# Minibinder variants against the Aeromonas chromophore lyase CpcT/CpeT

The target was the chromophore lyase CpcT/CpeT from Aeromonas.

Target sequence: MGCGQVWGNPLPPLMGWLNGDFSSRTQAEEDRRFEAAELHARTIWPHEGPGYWLYLEQSLVARPAHPFRQRIFHLTDAGRGELLMVEYTMPKATDFAGAWRDPAKLRTLTPEQLSRRAGCELRLRRLPSGHYEGRNEIGRCPTNFAGADTLVQYIWIGPEHIRLLDRAYDQQGTLRWGSPGEGYVYLRVTP

Starting binder: MTADELLDIFYEAMSDEPDAYPGIIALYRILKKNEEKKLEALEKFREAAKEDNVSLEDKGALAKLFRENPKLRKAIMKIIKEEKRK

The predicted pose of the binder on its target:
Amino acid sequence: MGCGQVWGNPLPPLMGWLNGDFSSRTQAEEDRRFEAAELHARTIWPHEGPGYWLYLEQSLVARPAHPFRQRIFHLTDAGRGELLMVEYTMPKATDFAGAWRDPAKLRTLTPEQLSRRAGCELRLRRLPSGHYEGRNEIGRCPTNFAGADTLVQYIWIGPEHIRLLDRAYDQQGTLRWGSPGEGYVYLRVTP
Amino acid sequence: MTADELLDIFYEAMSDEPDAYPGIIALYRILKKNEEKKLEALEKFREAAKEDNVSLEDKGALAKLFRENPKLRKAIMKIIKEEKRK
């Protein structure tokens, strides 16, 4: 066949690269279209298999107590070299702000309390470079913010960065909002 | 009312909209970097609050006001839209 060699199970290395603290500060210093933001991601619920659960919290560097985005993701091996990353939101998300530093805040939250964002699942694969890339299915992720109808989300993950690019379109296919340029680049920060 | 208080109100008002984060970021840029548009946004909130007898000290009521007042939402979103490209 014409396909390249398939690596071993790609899910554990991906989780290792997702877990950590990241910042867009360098990008914001070099391009005024971007704000300095933090992204904190932590594997959670180690006994809630199959797969892995990830808590993700994003905030502006200037407003760390008020995250602008909080999510829980469920990551599983979808077979055929693909990984599935299912997006959830939580009730009263502000109660969990800072949980990346204080995991006890998540003790009252269970998977049954989450709301799944149906249609917004990211499908990822590992590239020959060893990095990961993924996207949701075009046309399937609903959104209604600022006149949009559907949301396309892209993610790229390497050992030292996470890049996130959002594009939201109305029913006529007109772009209504999205990330500037080629998306936010969150570089890994050391403790 | 301060810029940080307005951001808190907007954040609260949009708390059940999972895709509001681009609006939060855009409003932050305006309130920290554009004094004219900051004053315009504050005035739109003050005007709507006065019309509906909502205290400027009650963030929860102000968030509800924003959520339920299409004229105020349209005015704020227009200010946000004008900033996002610059």
């Amino acid at each position: 066949m014409g396909c390249g060699q398939v690596w071993g199970n790609p899910l554990p290395p991906l989780m290792g690269w997702l877990n950590g603290d990241f910042s867009s500060r360098t990008q914001a210093e070099e391009d005024r279209r971007f704000e300095a933001a933090e992204l904190h991601a932590r594997t959670i619920w180690p006994h809630e298999g199959p797969g892995y659960w990830l808590y993700l919290e994003q905030s502006l560097v200037a407003r760390p107590a008020h995250p602008f985005r909080q999510r829980i993701f469920h990551l599983t091996d979808a077979g055929r070299g693909e990984l599935l990353m299912v997006e959830y939101t939580m009730p009263k998300a502000t109660d969990f702000a800072g949980a990346w530093r204080d995991p006890a805040k998540l003790r009252t939250l269970t998977p049954e309390q989450l709301s799944r964002r149906a249609g917004c699942e990211l499908r990822l694969r590992r590239l020959p470079s060893g990095h990961y890339e993924g996207r949701n299915e075009i046309g399937r992720c609903p959104t209604n913010f600022a006149g949009a109808d559907t949301l396309v989300q892209y993610i790229w993950i390497g050992p030292e960065h996470i890049r996130l690019l959002d594009r939201a379109y109305d029913q006529q296919g007109t772009l209504r909002w999205g990330s500037p340029g080629e998306g936010y680049v969150y570089l890994r920060v050391t403790p | 009312m301060t810029a940080d208080e307005l951001l808190d109100i907007f954040y609260e008002a949009m708390s059940d909209e999972p895709d509001a984060y681009p609006g939060i970021i855009a409003l932050y840029r305006i309130l920290k970097k554009n004094e004219e548009k900051k004053l315009e946004a504050l005035e739109k909130f003050r005007e709507a609050a006065k019309e509906d007898n909502v205290s400027l000290e009650d963030k929860g009521a102000l968030a509800k006001l924003f959520r339920e007042n299409p004229k105020l939402r349209k005015a704020i979103m227009k200010i946000i839209k004008e900033e996002k490209r610059k």

All structures and binding effects described here were computed, and none were measured.

## Helix 2 and an outlying loop

R29H replaced binder Arg29 in helix 2, which hydrogen-bonded to the backbone of target Arg32 and formed a salt bridge with target Glu35. The variant was predicted to bind far worse than the starting design, which remained the baseline. His29 kept the backbone bond and lay against target Arg33, but its salt bridge to Glu35 became a hydrogen bond. Binder Lys32 also took over from Lys33 in pairing with Glu35. A shorter, mostly neutral side chain probably suited this acidic spot poorly.

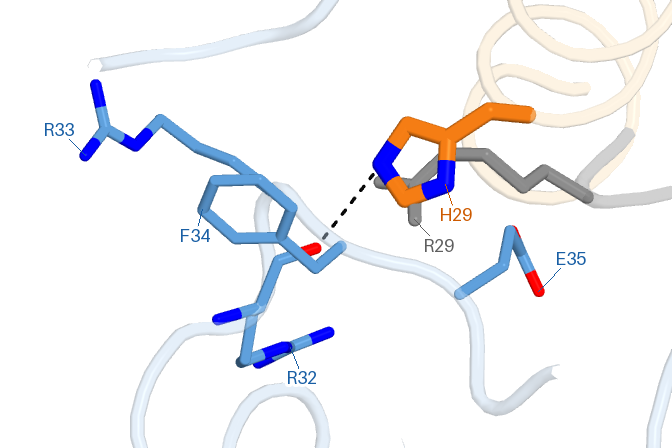
R29H beside target Arg32, Arg33, Phe34 and Glu35, with the old side chain in gray, the new one in orange and target residues in blue. Here and below, any dashes link polar atoms that lie close in one sampled model; a bond that most other predictions lack is treated as absent in the text.

I24L altered binder Ile24, a helix 2 residue resting against target Phe68. This edit was expected to help, and it entered the baseline. Leu24 met the same ring, while binder Tyr11 lost contact with target Thr94, and binder Met14 and Met77 with target Phe145. The contacts did not explain the gain, although leucine's shape or its greater preference for helices may have contributed.

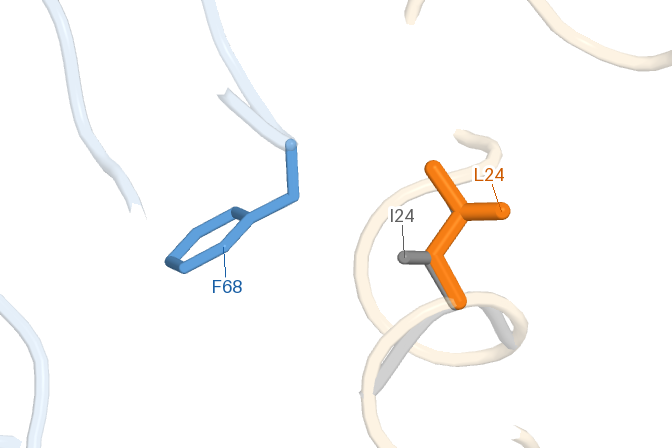
I24L next to target Phe68.

E57S changed binder Glu57, a loop residue with no lasting contact with the target. It was predicted to be highly damaging and was dropped. The variant could not be placed reliably on the target, so no contacts accounted for the result. Glu57 may have supported the binder's own fold or charge balance.

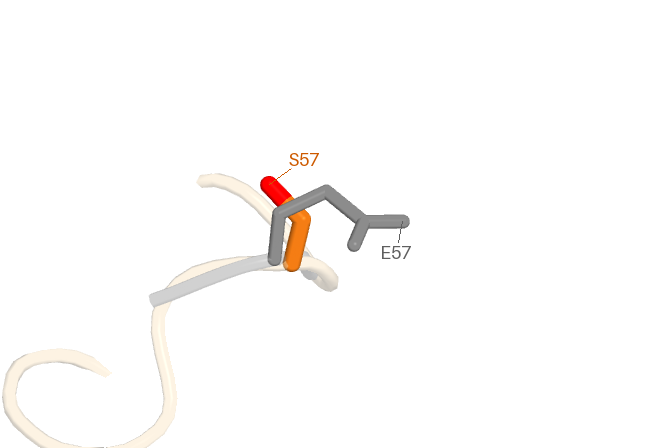
E57S, with the variant overlaid on the baseline pose and no target residue near enough to draw.

## The turn into helix 2, and helix 4

Binder Tyr21, early in helix 2, lay against target Phe68, Arg69, Asp166 and Trp177 and hydrogen-bonded to Asp166. The Y21N variant was far inferior by the score, so tyrosine stayed. No dependable bound arrangement emerged with Asn21. Asparagine offered hydrogen-bonding groups, but was probably too small to fill the space occupied by the ring.

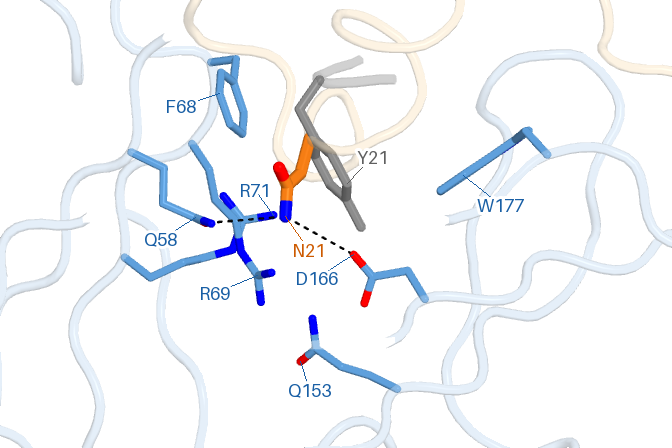
Y21N among target residues including Phe68, Arg69, Asp166 and Trp177.

D19W put a large aromatic group in the loop before helix 2. There, binder Asp19 had formed salt bridges with target Arg71 and Arg117, hydrogen-bonded to Thr143 and touched Trp177. The edit was expected to hurt and was not kept. Trp19 instead hydrogen-bonded to target Asn144 and leaned on Phe145, and the backbone of binder Pro18 lost its bond to target Arg71. The new contacts apparently did not make up for removing the arginines' acidic partner.

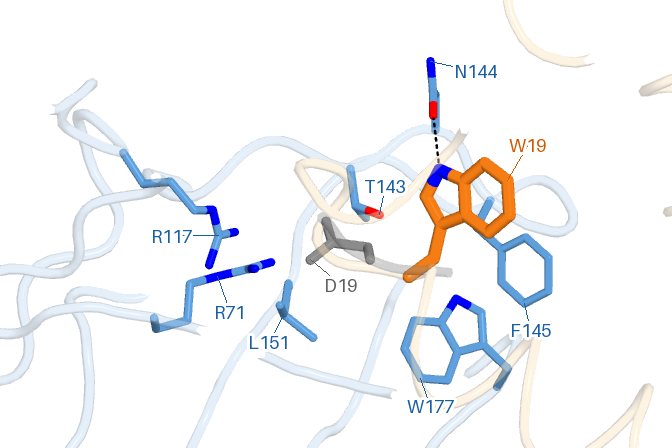
D19W with target Arg71, Arg117, Thr143, Asn144, Phe145 and Trp177.

F66Y added a hydroxyl to binder Phe66 in helix 4, which had no consistent contact with the target. The variant was predicted to bind better and became the baseline. Tyr66 also stayed off the target, but contacts shifted elsewhere. Binder Asp8 gained a hydrogen bond to target His66, and binder Tyr11 traded target Phe68 for Pro67 and Thr94. Binder Ala20 and Ile25 parted from target Phe145 and Glu35, respectively. The benefit was presumably indirect, perhaps arising from how the helices settled together.

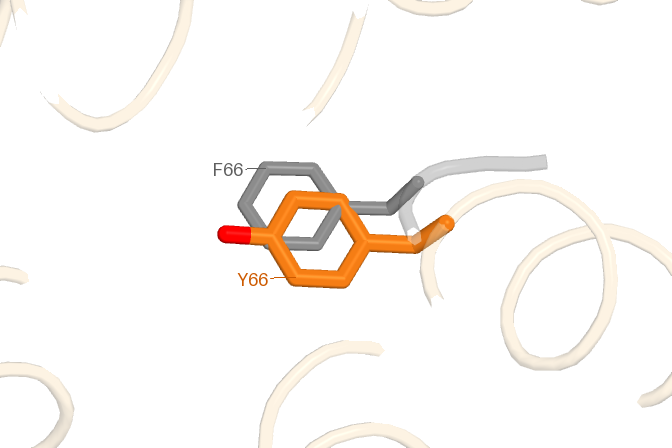
F66Y, with no target residue close enough to be shown.

Y21F removed the hydroxyl through which binder Tyr21 bonded to target Asp166, leaving the ring that sat among Phe68, Arg69 and Trp177. This was predicted to be very harmful, and the baseline was unchanged. Phe21 still touched Phe68 and Arg69 but reached neither Asp166 nor Trp177. Binder Asp19 also lost its salt bridge to target Arg71, and binder Pro18 its contact with target Thr89. The shorter side chain may have anchored both the helix and the adjoining loop less well.

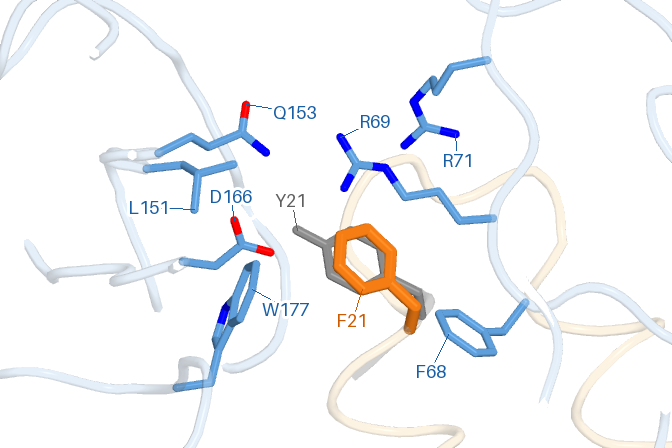
Y21F near target Phe68, Arg69, Arg71, Asp166 and Trp177.

In that loop, P18S replaced binder Pro18, which rested on target Thr89 and Arg117 and hydrogen-bonded through its backbone to Arg71. By the score, the variant was far inferior, and proline was retained. Ser18 preserved the backbone bond and the Arg117 contact but no longer touched Thr89. So modest a change in contacts suggested that proline also mattered for its rigidity, which may have held binder Asp19 in position.

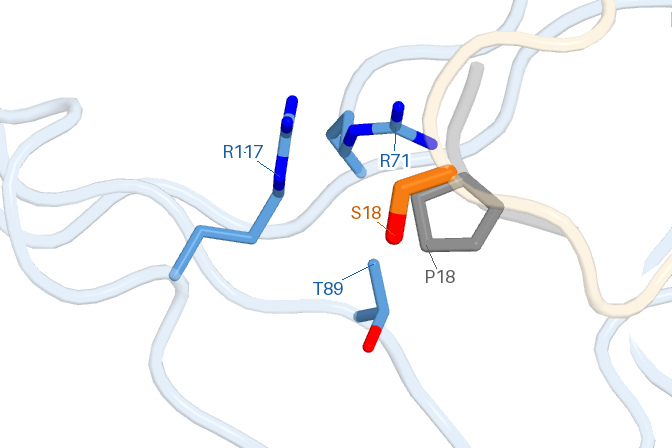
P18S beside target Arg71, Thr89 and Arg117.

## Helix 1 and the C-terminal end

L7K introduced a positive charge in helix 1, where binder Leu7 lay along target Arg63. Binding was predicted to be much worse, so the edit was set aside. The modelling gave no trustworthy placement for this variant. A plausible cause was that lysine replaced nonpolar contact along the arginine side chain with repulsion between like charges.

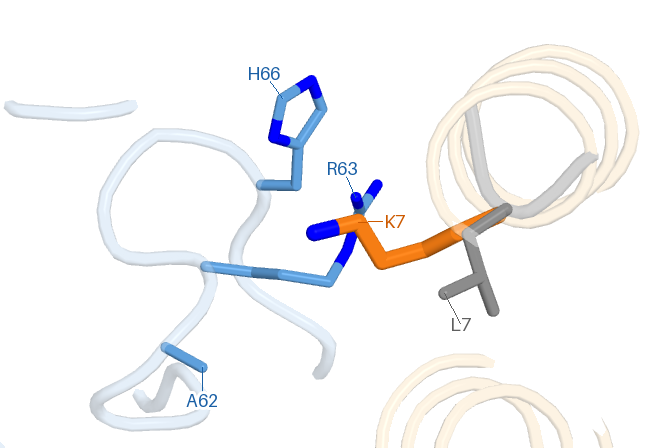
L7K, with the variant overlaid on the baseline pose near target Ala62, Arg63 and His66.

K84L removed a positive charge from helix 5, where binder Lys84 made no persistent contact with the target. The edit was predicted to be advantageous and was carried forward. Leu84 settled against target Trp177, while binder Pro18 lost its contact with target Arg117. Leucine probably extended the nonpolar cover of an indole ring already touched by binder Asp19 and Tyr21.

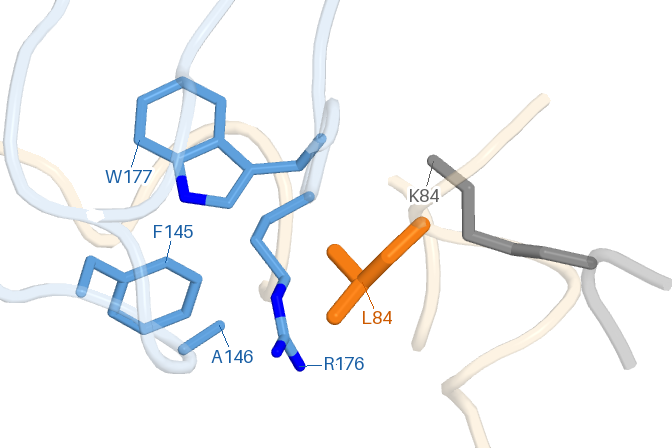
K84L, with the previous binder overlaid on the new pose near target Phe145, Ala146, Arg176 and Trp177.

K86I changed the binder's terminal residue, Lys86, which only grazed target Gly178, Ser179 and Pro180. It was predicted to be tolerated, with no clear gain, and the baseline kept lysine. Ile86 lay against target Leu175, Trp177 and Gly178. Binder Met14 regained target Phe145, while binder Pro18 lost target Thr89. Extra packing at a presumably mobile chain end may have been worth little.

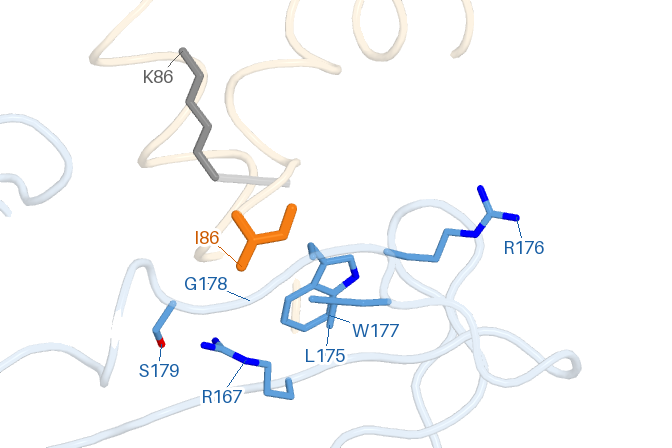
K86I alongside target residues including Leu175, Trp177, Gly178 and Ser179.

## The target-facing side of helix 2

R29K exchanged one basic residue for another. In the baseline, binder Arg29 bonded to the backbone of target Arg32, touched Arg33 and formed a salt bridge with Glu35. The variant was predicted to bind about equally well, and arginine stayed. Lys29 bonded to the backbone of target Arg33 instead and touched Glu35 without a salt bridge. This suggested that a long, flexible, positive side chain mattered more than that particular bridge.

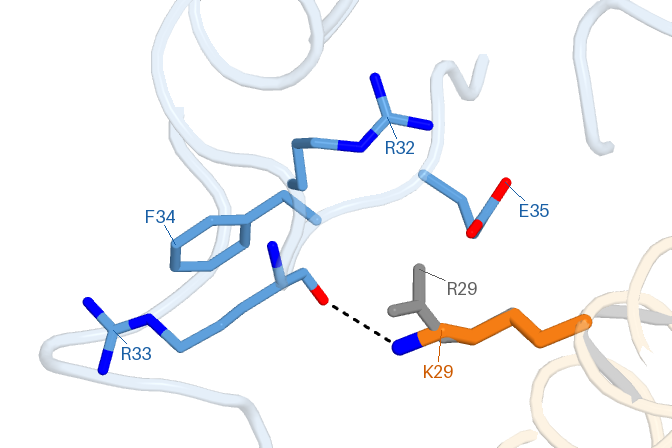
R29K with target Arg32, Arg33, Phe34 and Glu35.

Y21W enlarged the ring of binder Tyr21, which contacted target Phe68, Arg69 and Trp177 and hydrogen-bonded to Asp166. The swap was predicted to be harmless but no real improvement, so it was not adopted. Trp21 touched all those residues and Gly178 as well, though without the hydrogen bond, and binder Glu17 gained contact with target Phe145. Taken with the asparagine and phenylalanine variants, this pointed to a need for an aromatic side chain long enough to reach Asp166 and Trp177. Tryptophan's broader surface may have offset the missing bond.

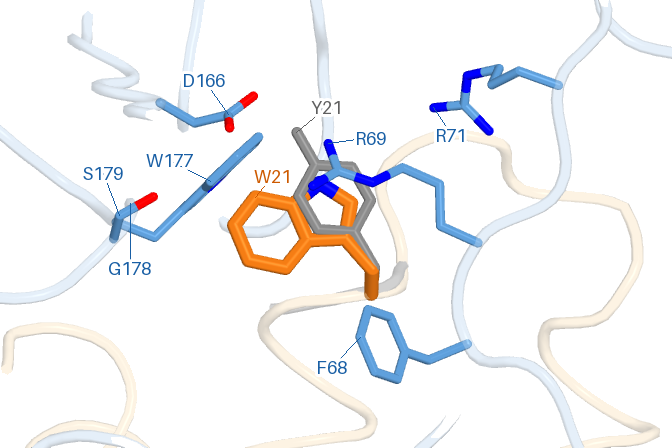
Y21W among target Phe68, Arg69, Asp166, Trp177 and Gly178.

L24V shortened binder Leu24, which sat against target Phe68. The variant was inferior by the score, and leucine remained. Val24 still touched Phe68, and changes elsewhere were mixed: among them, binder Asp4 lost its salt bridge to target Arg63, while binder Lys32 gained one to target Glu35. Valine and isoleucine both trailed leucine, which suggested that branching next to the backbone suited this helical position less well.

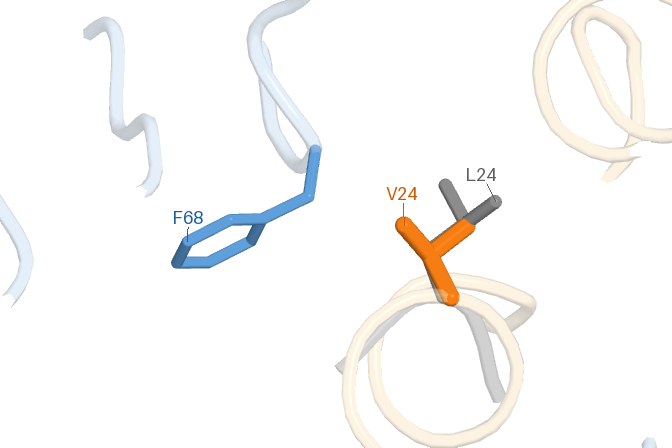
L24V next to target Phe68.

R29H was applied to the current baseline, in which binder Arg29 still engaged the backbone of target Arg32, along with Arg33 and Glu35. It was again expected to hurt severely and was discarded. This time the binder had no reliable position on the target. The repeated result supported the inference that histidine lacked the reach or charge shared by arginine and lysine.

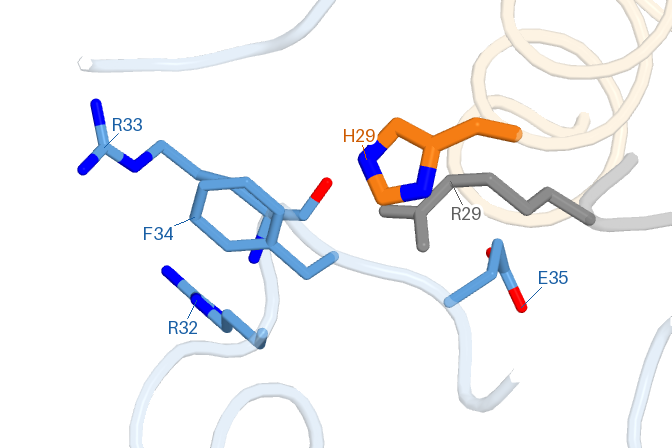
R29H near target Arg32, Arg33, Phe34 and Glu35.

## The whole interface

The best design carried I24L+F66Y+K84L. It was predicted to bind far better than the start, and its interface was modelled with confidence.

Final binder: MTADELLDIFYEAMSDEPDAYPGLIALYRILKKNEEKKLEALEKFREAAKEDNVSLEDKGALAKLYRENPKLRKAIMKIIKEELRK

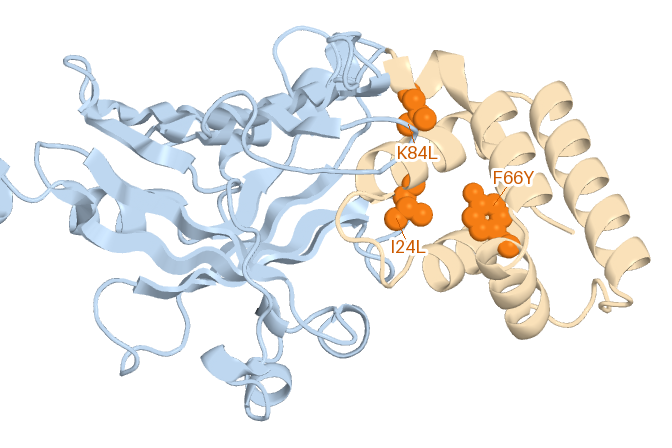
The final complex, with the target in pale blue, the binder in pale orange and the side chains of I24L+F66Y+K84L as orange spheres.

The predictions favored a large aromatic residue at binder position 21, either tyrosine or tryptophan, spanning target Phe68, Arg69, Asp166 and Trp177. In the preceding loop, they favored proline at 18 and aspartate at 19, facing target Arg71 and Arg117. Position 29 did best with arginine or lysine beside target Glu35. Leucine was preferred at binder positions 7, 24 and 84, against target Arg63, Phe68 and Trp177, respectively. Binder Asp4, Asp8, Tyr11, Pro22, Ile25, Tyr28, Lys33 and Met77 completed the modelled interface but were not varied.

The predictions argued against asparagine or phenylalanine at 21, serine at 18, tryptophan at 19, histidine at 29, lysine at 7 and β-branched residues at 24. Away from the interface, they favored tyrosine over phenylalanine at 66 and glutamate over serine at 57, so a lack of target contact did not make a binder position free to change.